# A minibinder against a NifU N-terminal domain protein

We start with a helical minibinder of 65 residues, which lays its second and third helices against a NIF system FeS cluster assembly NifU N-terminal domain-containing protein from Legionellaceae. All structures and binding effects here are computed, with a model scoring each interface, and none is measured.

Target sequence: MIYNNTVCDYFFSPRHVGIIELNHDLVVVFKNKQKGQGTIEFYMQCGQDRLIQKVCFKTNGNPYLIAGLEWLCRQLKGRALDKVPKIDYQLLIKELDIPVTQYPLALRVVHVFKESLILMNNRLPDEGRHS

Starting binder: MKEQLEKIYNKFQKKFGNEEVSKFLKSNMDFFLENLPDDPKEQQKFLKRFEKALEKRFKEIFKEQ

On binder helix 2, F31 nestles among target V7, C8, F11, P63 and Y64, while binder E34 and N35 hydrogen-bond to that same tyrosine. On helix 3, binder F46, R49, F50 and A53 gather around target F12. Farther along, binder R57 hydrogen-bonds to the backbone of target F11, and binder E20, F24 and I61 meet target N60. Each mutant is built on the best design so far and compared with it, and every swap is in the binder.

## Helix 2 beside target N62 and P63

We begin with S27E/D38K, and predicted affinity decreases. Binder S27, on helix 2, only grazes target N62 and P63, and binder D38, in a loop, brushes target M1. The mutant cannot be placed reliably, so we have no new contacts to inspect and cannot divide the blame between the swaps. We keep the starting design.

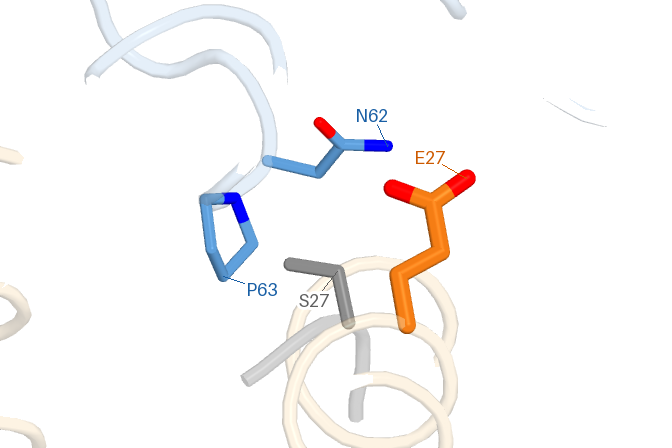
S27E is shown near target N62 and P63, with the old side chain gray, the new one orange and target residues blue. Only one of the repeated predictions is pictured each time, with dashes for its possible hydrogen bonds; the text goes by what most predictions agree on, which may be fewer bonds.

With N28S/F58L/E64N, the modelled interface improves. The smaller serine at binder position 28 has less contact with target P63, and positions 58, on helix 3, and 64, in the tail, have no lasting contact before or after. The gains appear elsewhere: binder F24 now meets target I66, binder F50 meets target F11, and binder F62 meets target N60. Perhaps the helices settle differently, though no single swap can take the credit. All three are carried forward.

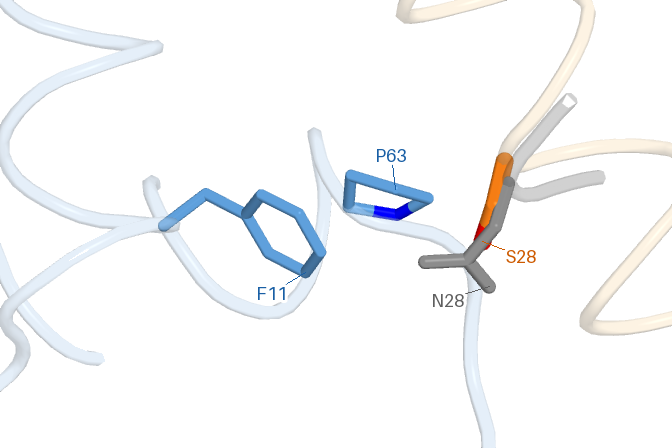
N28S is shown with target F11 and P63.

Now S27E comes alone, and it is predicted to be beneficial. Glutamate rests against target N62, as serine does in this background, and binder F24 gains a contact with N62 too. The longer side chain may help seat helix 2 along this target loop. Its earlier showing could reflect the accompanying swap or the different background. We keep E27.

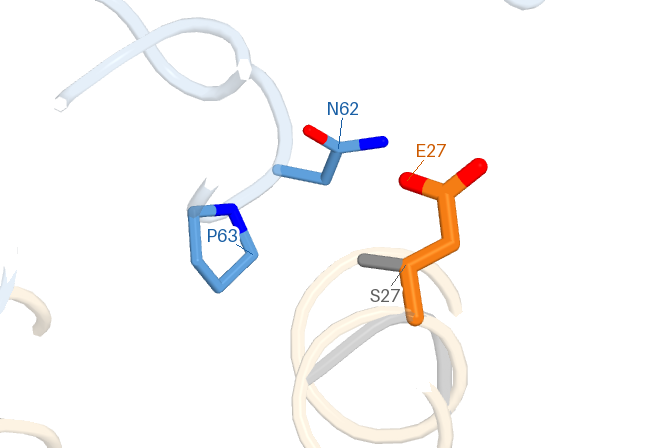
S27E is shown beside target N62 and P63.

## Helix 3 around target F12, and the supporting helix 1

For E42Q/R49Y/E60Y, predicted binding is much weaker. All three sites lie on binder helix 3: E42 has no regular partner, R49 lies against target F12, and E60 skims target V17 and K58. The mutant has no trustworthy placement. Losing the arginine's flexible stem beside F12 may matter, but we cannot isolate that, and none of these swaps is kept.

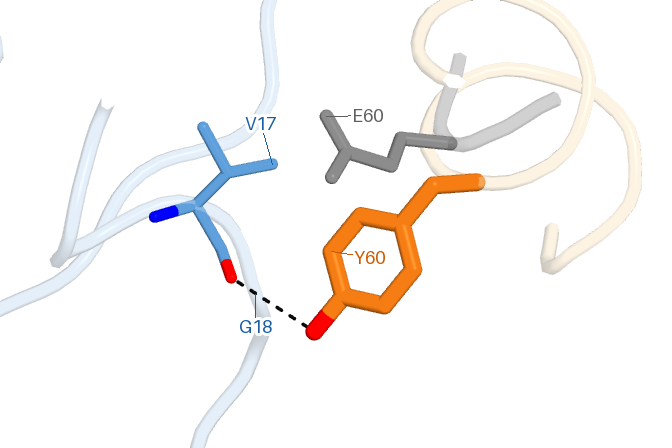
E60Y is shown with target V17 and G18.

The mutant F46K/R49F is far inferior by the score. Binder F46 covers target C8 and F12, whereas lysine leaves both and hydrogen-bonds to target Y3. At binder position 49, phenylalanine hardly reaches the F12 ring that arginine lies against. The likely lesson is that a new hydrogen bond does not pay for uncovering a hydrophobic patch. F46 and R49 stay.

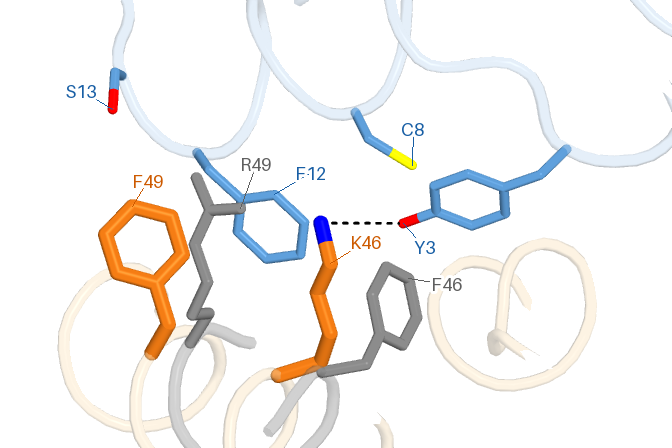
F46K and R49F are shown with target Y3, C8, F12 and S13.

On helix 1, Q13L is predicted to be neutral. Neither glutamine nor leucine makes a persistent contact with the target, so the extra hydrophobic surface presumably has nothing there to work on. We do not carry it forward.

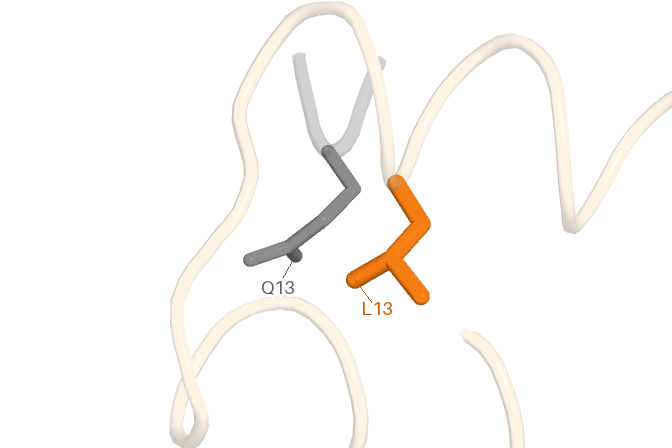
Q13L is shown with no target residue close enough to draw.

## The rim and centre of the interface

With K23Y, on helix 2, predicted affinity decreases sharply. Binder K23 lies against target G36 and hydrogen-bonds to its backbone, while tyrosine merely brushes target Q37. Binder E27 gains a hydrogen bond to target N62, but binder F24 loses its contact there. A flexible lysine tipped with an amino group seems well suited to this loop's backbone, in a way that a rigid ring is not. We retain K23.

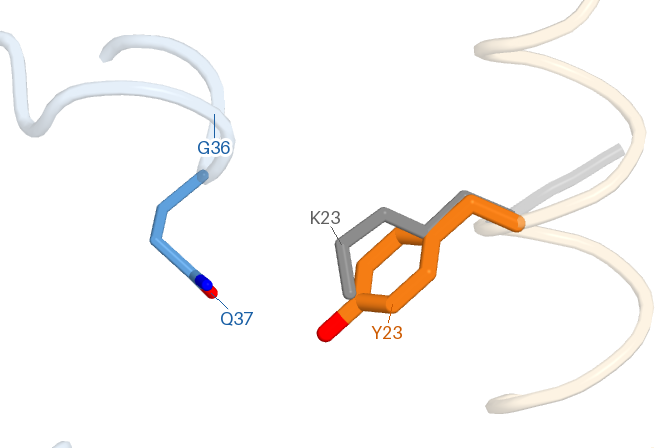
K23Y is shown beside target G36 and Q37.

Farther along that helix, E34R is predicted to be deleterious. Binder E34 hydrogen-bonds to target Y64, but arginine leans on target P99 instead, and binder F24 loses touch with target I66. A carboxylate is a good acceptor for a tyrosine hydroxyl, whereas arginine's side chain is a donor, which plausibly explains the cost. E34 remains.

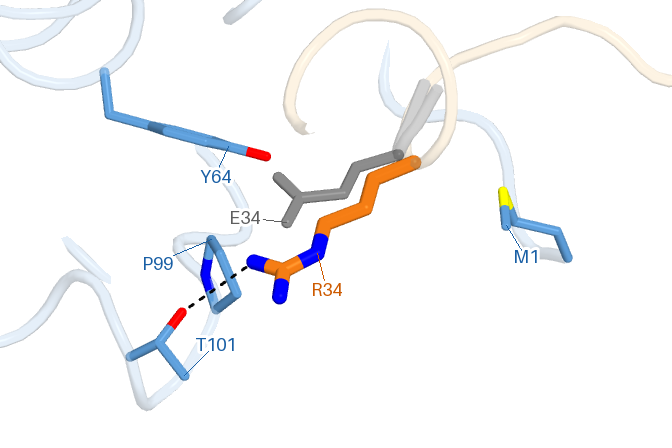
E34R is shown with target M1, Y64, P99 and T101.

Next comes E20L/F50Y/E60K, and the modelled interface deteriorates greatly. Leucine cannot make the side-chain hydrogen bond that binder E20 offers target N60. Tyrosine adds a hydroxyl where binder F50 meets target F11 and F12, and lysine reverses a binder charge near target K58. Any of these could hurt, but the mutant's position is too uncertain to tell us which. We set it aside.

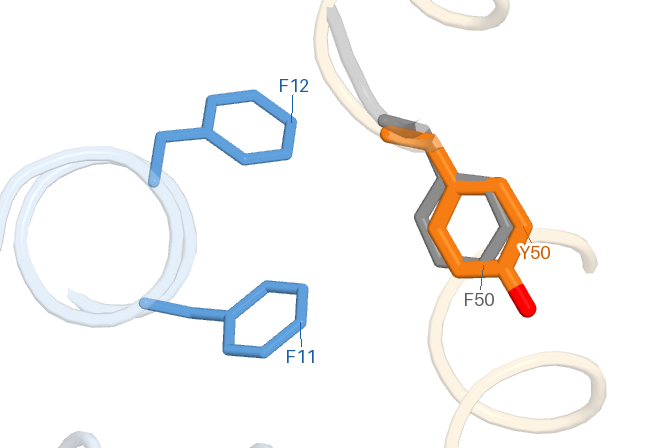
F50Y is shown with target F11 and F12, with the mutant laid onto the earlier design's pose.

Predicted binding is far weaker for K23E/F31P/E42I. The swaps remove the binder lysine that holds target G36 and the ring that sits between target F11 and Y64, while position 42 has no stable contact to lose. Proline also lacks the backbone hydrogen that a helix needs, so it may distort helix 2. With no dependable model of the complex, these remain inferences. The best design so far stands.

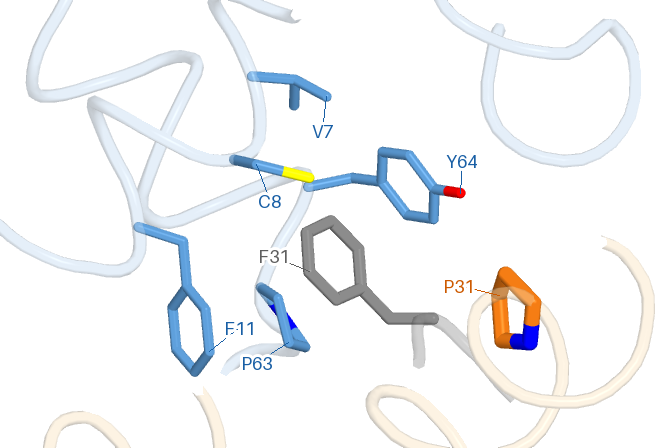
F31P is overlaid on the earlier design's pose, among target V7, C8, F11, P63 and Y64.

With R57K, on helix 3, predicted affinity is essentially unchanged. Arginine hydrogen-bonds to the backbone of target F11 and touches target F11, P14 and I66. Lysine keeps the I66 contact and bonds to the backbone of target T59 instead. Apparently either long, positive side chain can find a backbone partner here. Without a gain, we stay with arginine.

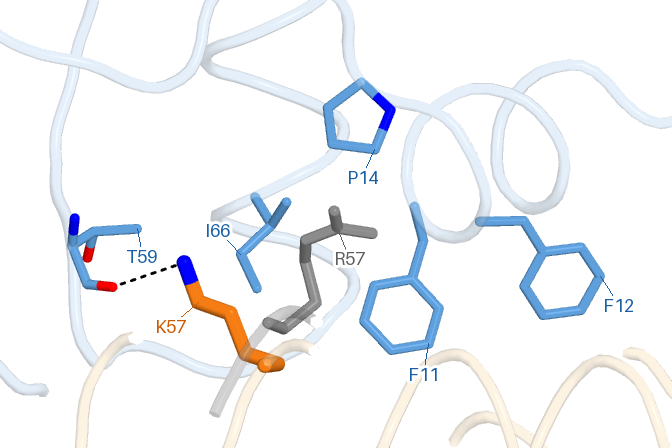
R57K is shown with target F11, F12, P14, T59 and I66.

The pair F46Y/E60L is inferior by the score. Tyrosine at binder position 46 still covers target C8 and F12, and leucine at 60 makes fuller contact with target V17, so the local contacts do not explain the result. Elsewhere, binder F24 loses target I66, which may signal a small shift of the binder. Neither swap is adopted.

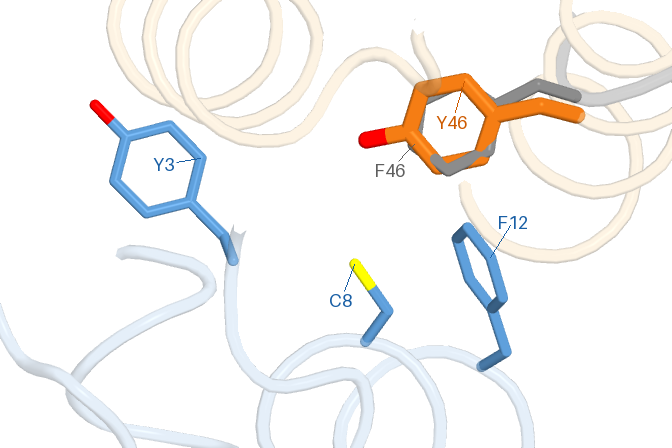
F46Y is shown with target Y3, C8 and F12.

The combination S28E/E34Q/I61M is predicted to be strongly deleterious. Beforehand, binder S28 sits against target P63, binder E34 bonds to target Y64, and binder I61 rests on target T59 and N60. Afterwards, no clear binding arrangement emerges. A larger, charged residue might fit poorly against the proline, but the other swaps alter interface positions too. We leave all three behind.

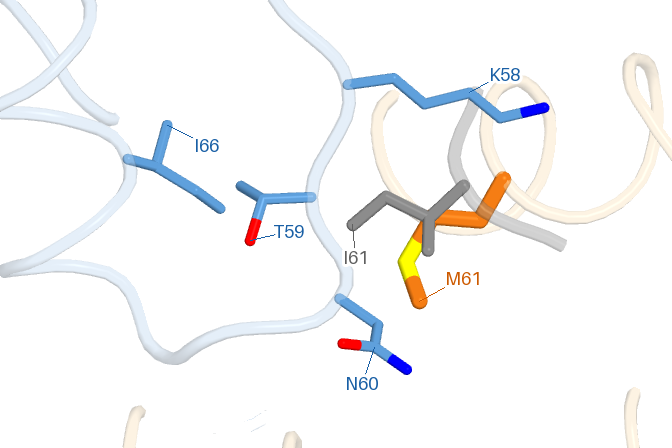
I61M is superimposed on the earlier design's pose, beside target K58, T59, N60 and I66.

## Positions off and on the binding face

With V21A/K63G, predicted affinity increases. Neither binder position 21, on helix 2, nor 63, in the tail, holds a steady contact with the target before or after, so contacts offer no explanation. Smaller side chains might change the binder's own packing or flexibility. Both swaps join the best design so far.

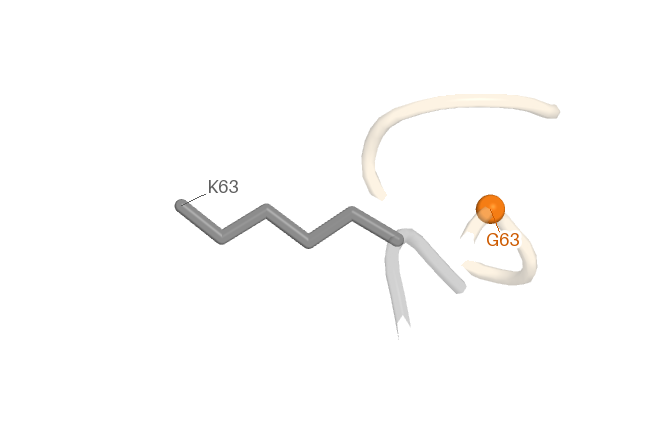
K63G is shown with no target residue near enough to include.

For F12Y/D38K, predicted binding is about the same. This F12 is the binder's own, on helix 1, and like loop position 38 it has no sustained target contact in either form. D38K thus carries no evident penalty in this company, a reminder that a verdict on a pair need not apply to each member. We take neither swap.

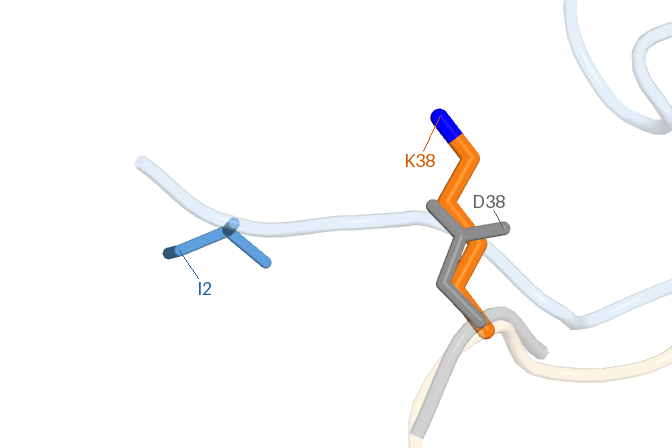
D38K is shown near target I2.

With F31S, on helix 2, the modelled interface deteriorates severely. The binder's phenylalanine spans target V7, C8, F11, P63 and Y64, and with serine the binder no longer finds a convincing position. Because this swap comes alone, we can assign the loss to position 31. A small polar side chain probably leaves that hydrophobic pocket unfilled. We keep F31.

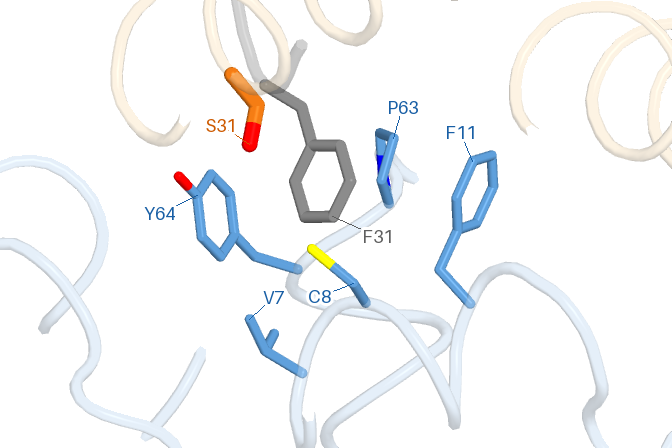
F31S is laid onto the earlier design's pose, with target V7, C8, F11, P63 and Y64.

## The interface as a whole

The best design overall carries V21A/S27E/N28S/F58L/K63G/E64N, and its predicted binding is far stronger than that of the starting design.

Final binder: MKEQLEKIYNKFQKKFGNEEASKFLKESMDFFLENLPDDPKEQQKFLKRFEKALEKRLKEIFGNQ

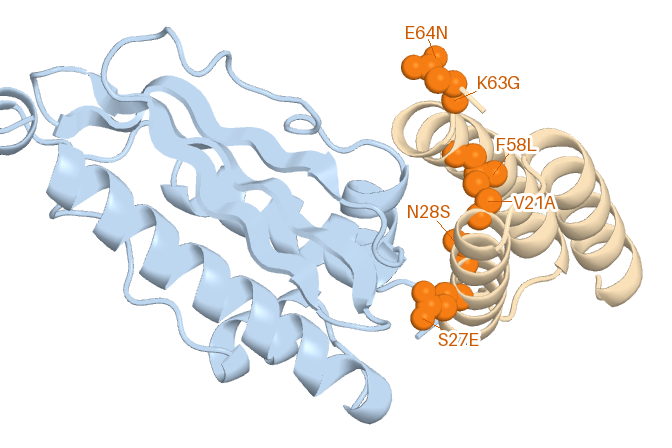
The final complex is shown with the target pale blue, the binder pale orange and the side chains that differ from the start as orange spheres.

So what does this target want? The predictions favor a hydrophobic centre, with binder F31 in the pocket between target F11 and Y64, binder F46, F50, A53 and the stem of R49 around target F12, and binder F24 against target G61, N62 and I66. The case for F31 is the most direct, since positions 46, 49 and 50 change only in combinations and 24 and 53 are never varied.

Around that centre, they favor well-matched polar groups: binder K23 for the backbone of target G36, binder E34 alongside N35 for target Y64, and arginine or lysine at binder position 57 for the nearby target backbone. The preferred design also sets E27 against target N62, a small S28 against target P63 and I61 against target N60.

The predictions argue against shrinking binder F31, putting tyrosine in place of K23 or reversing the charge of E34. More tentatively, they argue against adding charge or hydroxyl groups at binder positions 46 and 50, where plain phenylalanine rings cover target F12.